Nanobody design against a Pseudomonas DUF1652 domain-containing protein

Target sequence: MRRSFPAACVLLQEHFAPLGVDASMDSPHSMLVRILQPGTGATLLSIAGIACSTSLHRDDIARIIDEIESDMRLLQPQLLSRHC

Starting nanobody, numbered sequentially along the chain: QVQLAESGGGLVQAGGSLRLSCAASGRISLLNSMGWFRQAPGKERDFVAGIEIGTGSTYYADSVKGRFTITRDNYKNTLYLQMDSLKPEDTAVYYCKGSIKRPGTNRTVEVWGQGTLVTVSS

This is the structural model for those sequences.
Amino acid sequence: MRRSFPAACVLLQEHFAPLGVDASMDSPHSMLVRILQPGTGATLLSIAGIACSTSLHRDDIARIIDEIESDMRLLQPQLLSRHC
Amino acid sequence: QVQLAESGGGLVQAGGSLRLSCAASGRISLLNSMGWFRQAPGKERDFVAGIEIGTGSTYYADSVKGRFTITRDNYKNTLYLQMDSLKPEDTAVYYCKGSIKRPGTNRTVEVWGQGTLVTVSS
Repeated sequence: MRRSFPAACVLLQEHFAPLGVDASMDSPHSMLVRILQPGTGATLLSIAGIACSTSLHRDDIARIIDEIESDMRLLQPQLLSRHC
Repeated sequence: QVQLAESGGGLVQAGGSLRLSCAASGRISLLNSMGWFRQAPGKERDFVAGIEIGTGSTYYADSVKGRFTITRDNYKNTLYLQMDSLKPEDTAVYYCKGSIKRPGTNRTVEVWGQGTLVTVSS
């Protein structure tokens, strides 16, 4: 199943909740993602150059999530340590 | 993790000088570059100066060339911005940025400091 870019952004937001996710395409083939602090909207992490397209398969969305989490683990690992 | 903390902002008269500092802590060996950006009220955040850590190459926005100097102290892991011949239009919150190019990818990951306010009065 393929998703539009806006629909994929909703899935990213759902995955990283309660963190904010602000995603936009900066070219037909890449996206910029900002990870935002809940409540304040302050940018905690910014990732440019994530490969994407206007039509994304579930494997593309999974890859994007893995790349974001890999960068979080490297630079801001506390963002991955959540208890619900 | 990488943490950045700016200091050195304040009020200065036009024609004066100020030196900003950005202390980097944590896994700072990961950084490929560091730089300074500024944001005036109601404006977008604009590039000021940058340094590539491996080569030491420096880059400046046209509006600050010849007036601002970026340097880095490897012993203290601190980035500096020397600002000379300050003008009222230099008034802004100045932010320190650190960035990493993830090897084998096109991704660039950026971390930011909290900002330090510089006010230049006429």

All structures and effects described here come from comparing computed models, not from measurements.

1. The first design combines L30A in CDR1 with I100W and N106R in CDR3, and is predicted to bind far more weakly than the starting nanobody, which serves as the reference. In the reference, Leu30 rests against target Leu74 and Ile100 against target Leu75, while Asn106 only grazes target Ala48 and Gly49. The mutant cannot be placed reliably on the target. Shrinking one hydrophobic side chain and enlarging another may spoil the fit around the two target leucines, but the mutations cannot be judged separately.

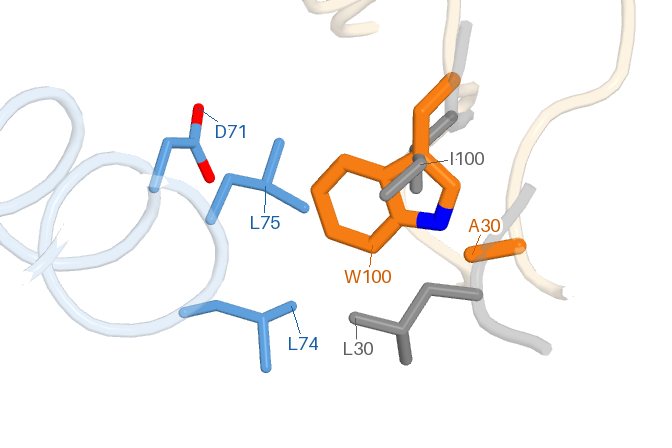
I100W and L30A near target Asp71, Leu74 and Leu75, with old side chains in gray, new ones in orange and target residues in blue. The close-ups each come from a single predicted structure, whose polar contacts are dashed; the description keeps to bonds found in a majority of the models.

2. With V109I alone, in CDR3, predicted binding is much weaker. The binder's Val109 sits between a target strand and helix, touching Leu45 and Ile47 on the former and Asp71 and Leu75 on the latter. Isoleucine keeps the branched, hydrophobic character and adds just one carbon, yet the model finds no dependable binding arrangement. The contacts do not explain so large an effect.

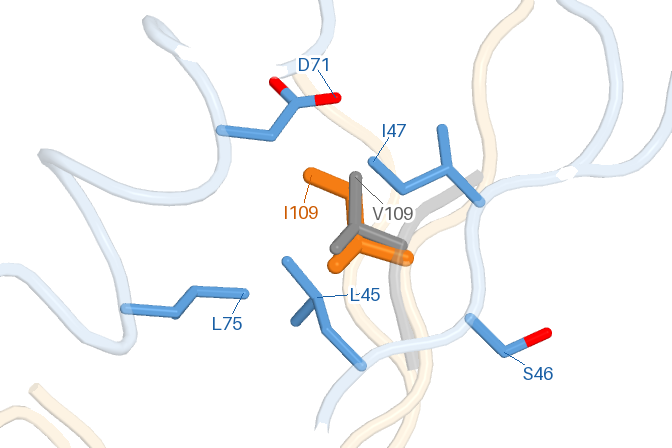
V109I with target Leu45, Ile47, Asp71 and Leu75.

3. R27F in CDR1, together with N106H and V109W in CDR3, gives a design predicted to bind far more weakly. The binder's Arg27 only brushes target Leu74, and its Asn106 is similarly peripheral, whereas Val109 lies in the middle of the interface. No trustworthy complex emerges. A bulky indole between the target's strand and helix is a plausible cause, though the other mutations may contribute.

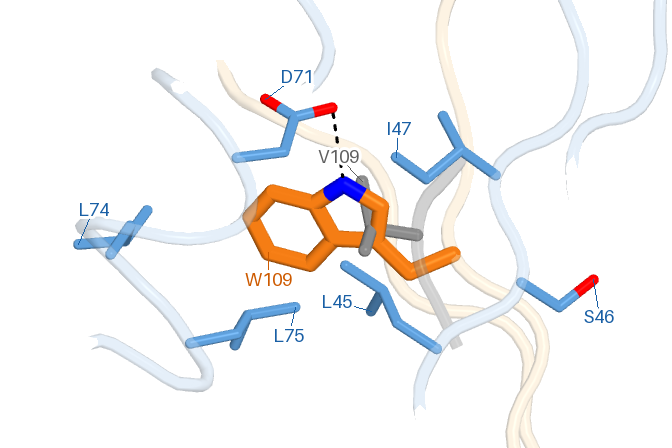
V109W with target Leu45, Ile47, Asp71, Leu74 and Leu75.

4. The single CDR3 mutation R102N is predicted to weaken binding greatly. The binder's Arg102 forms a salt bridge with target Asp71, hydrogen-bonds to Ser70 and lies against Asp71 and Leu74, all on the helix. Asparagine is shorter and neutral, so it cannot form the salt bridge and probably lacks the reach for the rest. The mutant's position on the target is uncertain.

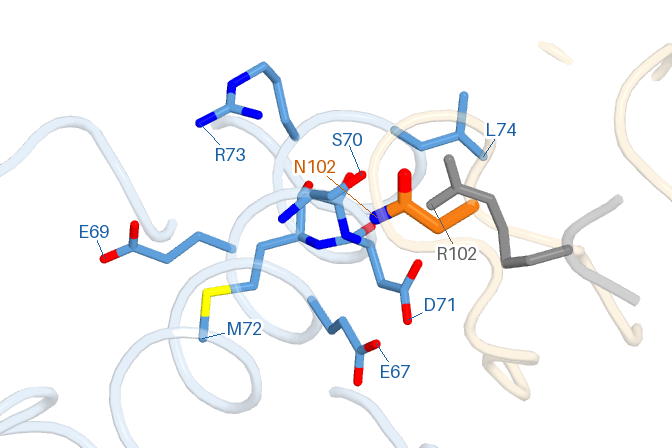
R102N, laid onto the reference pose, near target Ser70, Asp71 and Leu74.

5. Three adjacent CDR3 mutations, T108I, V109I and E110D, are predicted to make the nanobody bind more tightly, and this design becomes the reference. Binder residues 108 and 110 keep their backbone hydrogen bonds to target Ala48 and Ser46, pairing with the target strand as in a β-sheet. Ile109 touches the same target residues as valine did. The binder's Arg102 gains a hydrogen bond to the backbone of target Ser70 and loses its packing against Asp71, while keeping the salt bridge. Since V109I was harmful alone, its effect evidently depends on its neighbours. Isoleucine at 108 may favor an extended strand, but no single mutation can be credited.

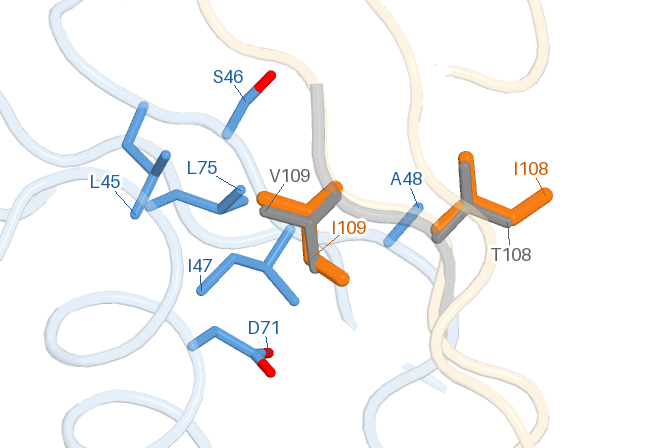
V109I and T108I with target Leu45, Ile47, Ala48, Asp71 and Leu75.

6. T55S, in CDR2, leaves predicted binding about the same, and is not carried forward. Neither threonine nor serine makes lasting contact with the target, so removing a methyl group here would be expected to matter little. The binder's Val2 loses its packing against target Leu75, with no clear overall cost.

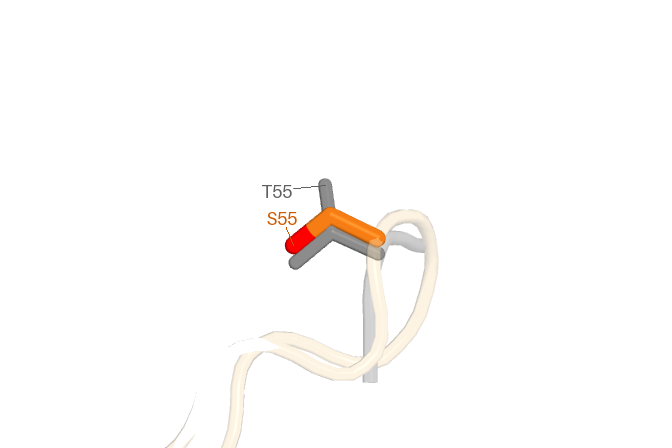
T55S, with no target residue close enough to be drawn.

7. A design carrying R102L, R107N and I108W, all in CDR3, is predicted to bind much more weakly. In the reference, the binder's Arg107 lies along target Ile47, Ile50 and Glu67 and forms salt bridges with Glu67 and Asp71, the latter shared with binder Arg102. Leucine and asparagine remove both positive charges facing this acidic patch, which probably explains why no reliable complex is found. The effect of tryptophan at strand-pairing position 108 cannot be separated out.

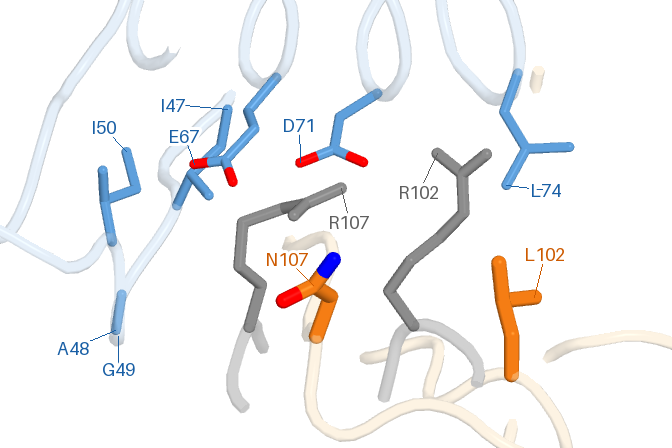
R107N and R102L, laid onto the reference pose, near target Ile47, Ile50, Glu67, Asp71 and Leu74.

8. R102G with N106W also gives far weaker predicted binding, and the model cannot settle on a placement. Glycine removes the entire binder side chain that engaged target Ser70, Asp71 and Leu74, and may loosen CDR3. Tryptophan adds bulk where the binder's Asn106 scarcely reached target Ala48 and Gly49. Given design 4, losing the arginine could be enough to account for the result.

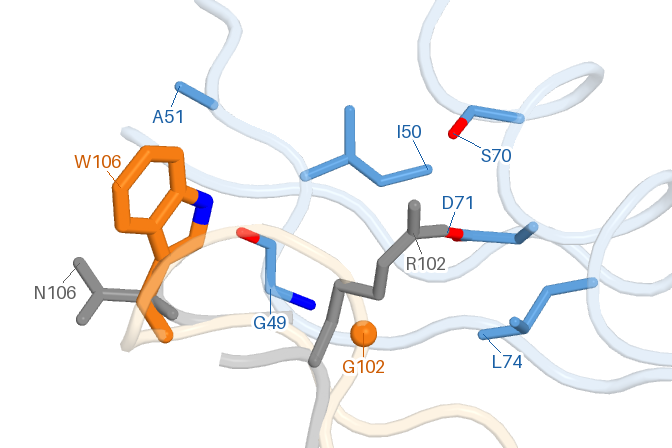
R102G and N106W near target Gly49, Ile50, Ser70, Asp71 and Leu74.

9. The charge-preserving mutation R107K is predicted to bind more weakly. The binder's Lys107 keeps the salt bridges to target Glu67 and Asp71 and still touches Ile50, but no longer lies snugly against Ile47 or Glu67. Binder Arg102 also loses its hydrogen bonds to target Ser70. Charge alone therefore seems insufficient: arginine's broad, flat guanidinium group may both fill the site better and help position the other arginine.

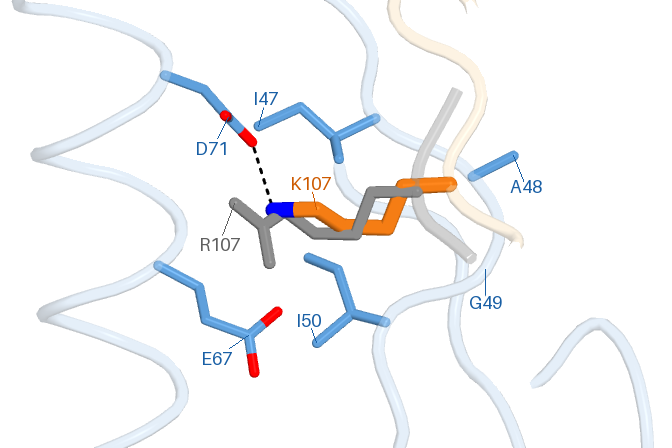
R107K with target Ile47, Ile50, Glu67 and Asp71.

10. Combining L30F, R102V and I108V makes predicted binding far weaker. On the binder, Phe30 maintains the contact with target Leu74, and Val108 keeps the backbone hydrogen bond to target Ala48. Val102, however, makes only marginal contact with target Asp71, and the salt bridge, the hydrogen bonds to Ser70 and the arginine's contact with Leu74 are gone. That points to position 102 as the likeliest source of the loss.

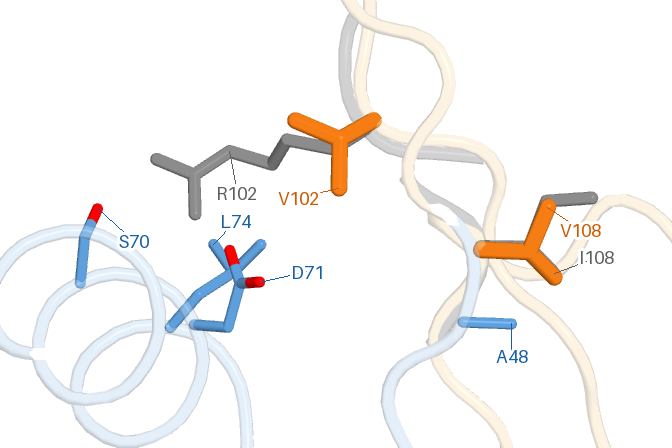
R102V and I108V with target Ala48, Ser70, Asp71 and Leu74.

11. The design with L30S, I108T and D110E is predicted to bind much more weakly, and has no well-defined bound position. Serine puts a small polar group where binder Leu30 covered target Leu74. The other two mutations restore the starting residues at the positions pairing with target Ala48 and Ser46, leaving the binder's Ile109 with the neighbours it had in design 2. Either that context or the lost hydrophobic contact could be responsible.

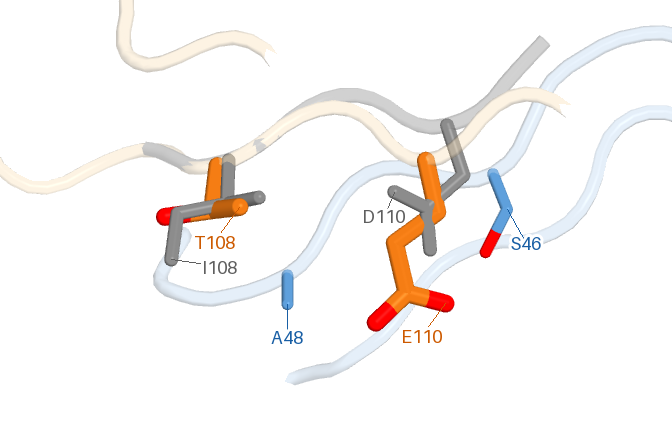
I108T and D110E beside target Ser46 and Ala48.

12. I53L in CDR2 and K101N in CDR3 together yield a design predicted to bind more tightly, which becomes the reference. Neither binder position touches the target consistently before or after mutation, so the contacts do not explain the gain. An indirect effect on loop shape is possible, since residue 101 directly precedes the binder's Arg102.

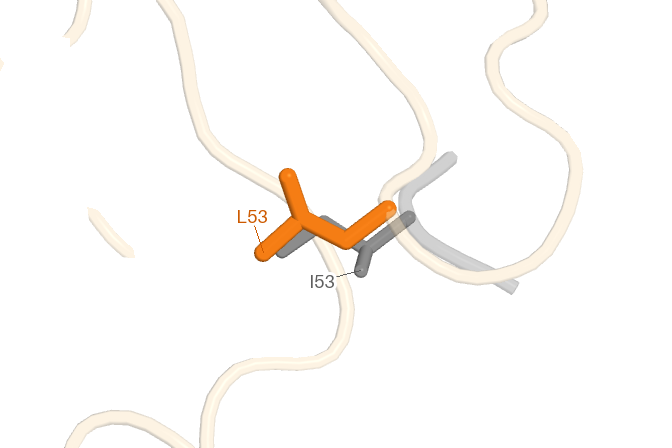
I53L, with no target residue near enough to appear.

13. With I100H in CDR3, the nanobody is predicted to bind more tightly, and the mutation is kept in the new reference. The binder's Ile100 touched only target Leu75, whereas His100 contacts both Leu74 and Leu75. Binder Leu30 now reaches target Leu75 as well. The flat, medium-sized imidazole ring appears to let the two binder residues cover this hydrophobic end of the helix more completely.

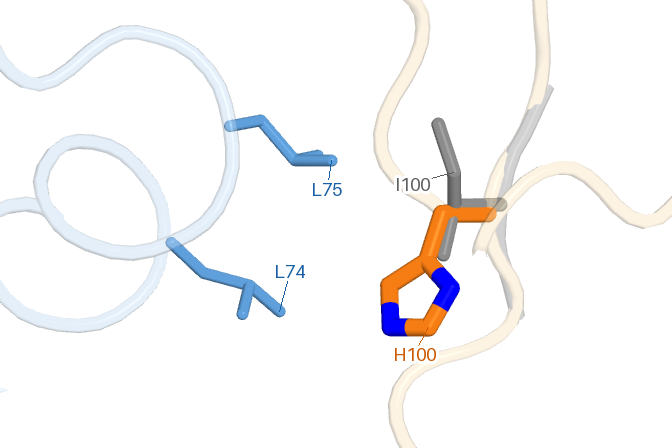
I100H with target Leu74 and Leu75.

14. Predicted binding is far weaker with R107D and D110L, and the complex cannot be modelled with confidence. Aspartate at binder position 107 puts a negative charge where arginine paired with target Glu67 and Asp71, probably turning attraction into repulsion. It is also too short to be expected to cover target Ile47 and Ile50. Binder residue 110 bonds to target Ser46 through its backbone, which leucine could in principle still do, so the charge reversal is the stronger suspect.

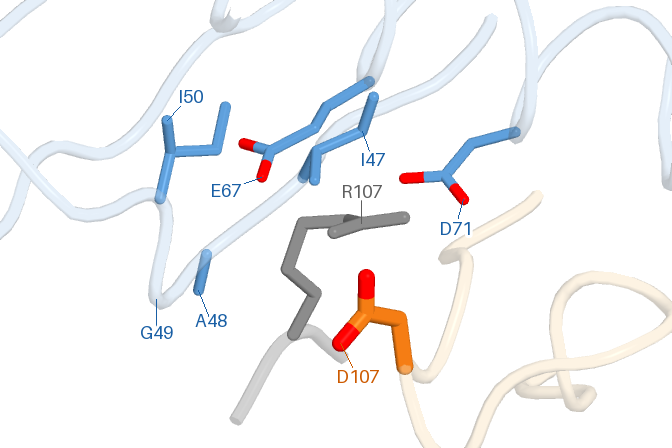
R107D, laid onto the reference pose, near target Ile47, Ile50, Glu67 and Asp71.

15. R107Y paired with I108R is predicted to bind much more weakly. The binder's Tyr107 lies against target Ile47, Gly49, Ile50 and Asp71 and hydrogen-bonds to Asp71, but the salt bridges are lost. Binder Arg108 keeps the backbone bond to target Ala48 without taking over the ionic role. Elsewhere on the binder, Asp110 gains a hydrogen bond to target Ser46, while His100 loses contact with target Leu74 and Leu75, and Arg102 loses its hydrogen bond to Ser70. Aromatic packing apparently does not compensate for the charge at 107, although I108R may share the blame.

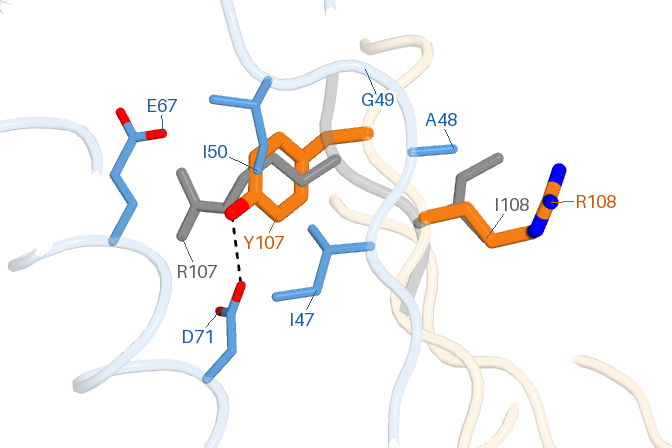
R107Y and I108R with target Ile47, Ala48, Ile50, Glu67 and Asp71.

16. A design with R102N, R107K and D110N is predicted to bind far more weakly. The binder's Asn102 hardly reaches target Asp71 and gives up the contacts with Ser70 and Leu74. Binder Lys107 retains its salt bridges but, as in design 9, loses packing against target Ile47 and Glu67. Binder Asn110 adds a hydrogen bond to target Ser46 alongside the backbone one, evidently too little to offset two mutations that were each harmful alone.

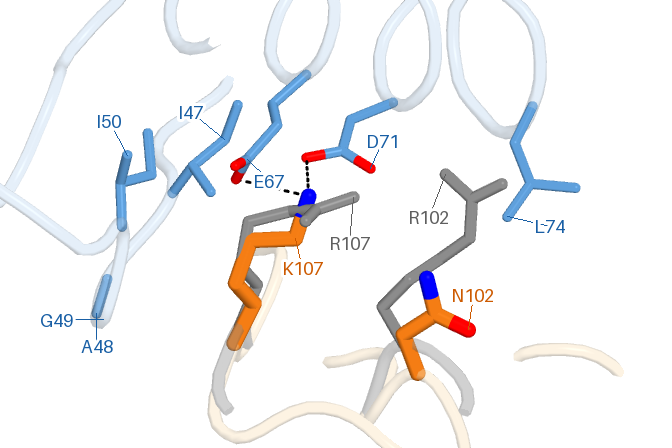
R107K and R102N with target Ile47, Ile50, Glu67, Ser70, Asp71 and Leu74.

The best design overall is design 13, which carries I53L, I100H, K101N, T108I, V109I and E110D. It is predicted to bind far more tightly than the starting nanobody, with a confidently modelled interface.

Final sequence: QVQLAESGGGLVQAGGSLRLSCAASGRISLLNSMGWFRQAPGKERDFVAGIELGTGSTYYADSVKGRFTITRDNYKNTLYLQMDSLKPEDTAVYYCKGSHNRPGTNRIIDVWGQGTLVTVSS

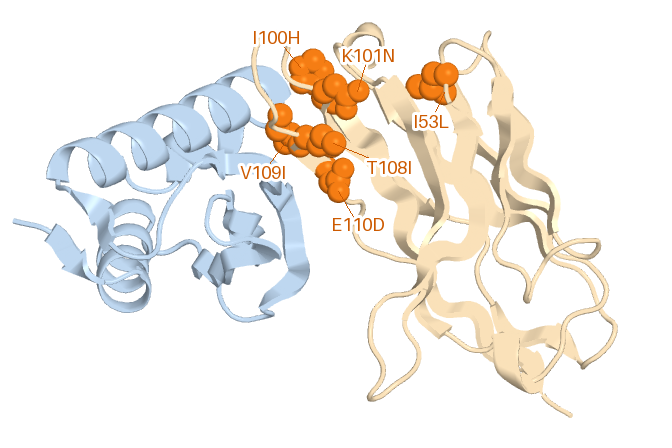
The final complex, with the target in pale blue, the binder in pale orange and side chains that differ from the start as orange spheres.

Against this target, the predictions favor a CDR3 that pairs with the strand and reaches across to the helix. Binder positions 102 and 107 both call for arginine, which engages target Glu67 and Asp71 while lying against nearby hydrophobic residues. Binder residues 108 to 110 work best as Ile-Ile-Asp among the combinations tried, with the outer two bonding through their backbones to target Ala48 and Ser46 and the middle one contacting Leu45, Ile47 and Leu75.

Target Leu74 and Leu75 are best covered by binder Leu30 and His100, supported by Val111. The binder's framework completes the modelled interface, though it was not varied: Gln1 and Val2 form backbone hydrogen bonds with target Leu74 to Gln76, and Trp112 meets target Thr43 and Ser46.

The predictions argue against replacing either binder arginine, even with lysine at 107, and against introducing Ile109 without its accompanying neighbours. Small residues at binder position 30 and tryptophan at 100, 106, 108 or 109 also merit caution, although these appear only in combination with other mutations.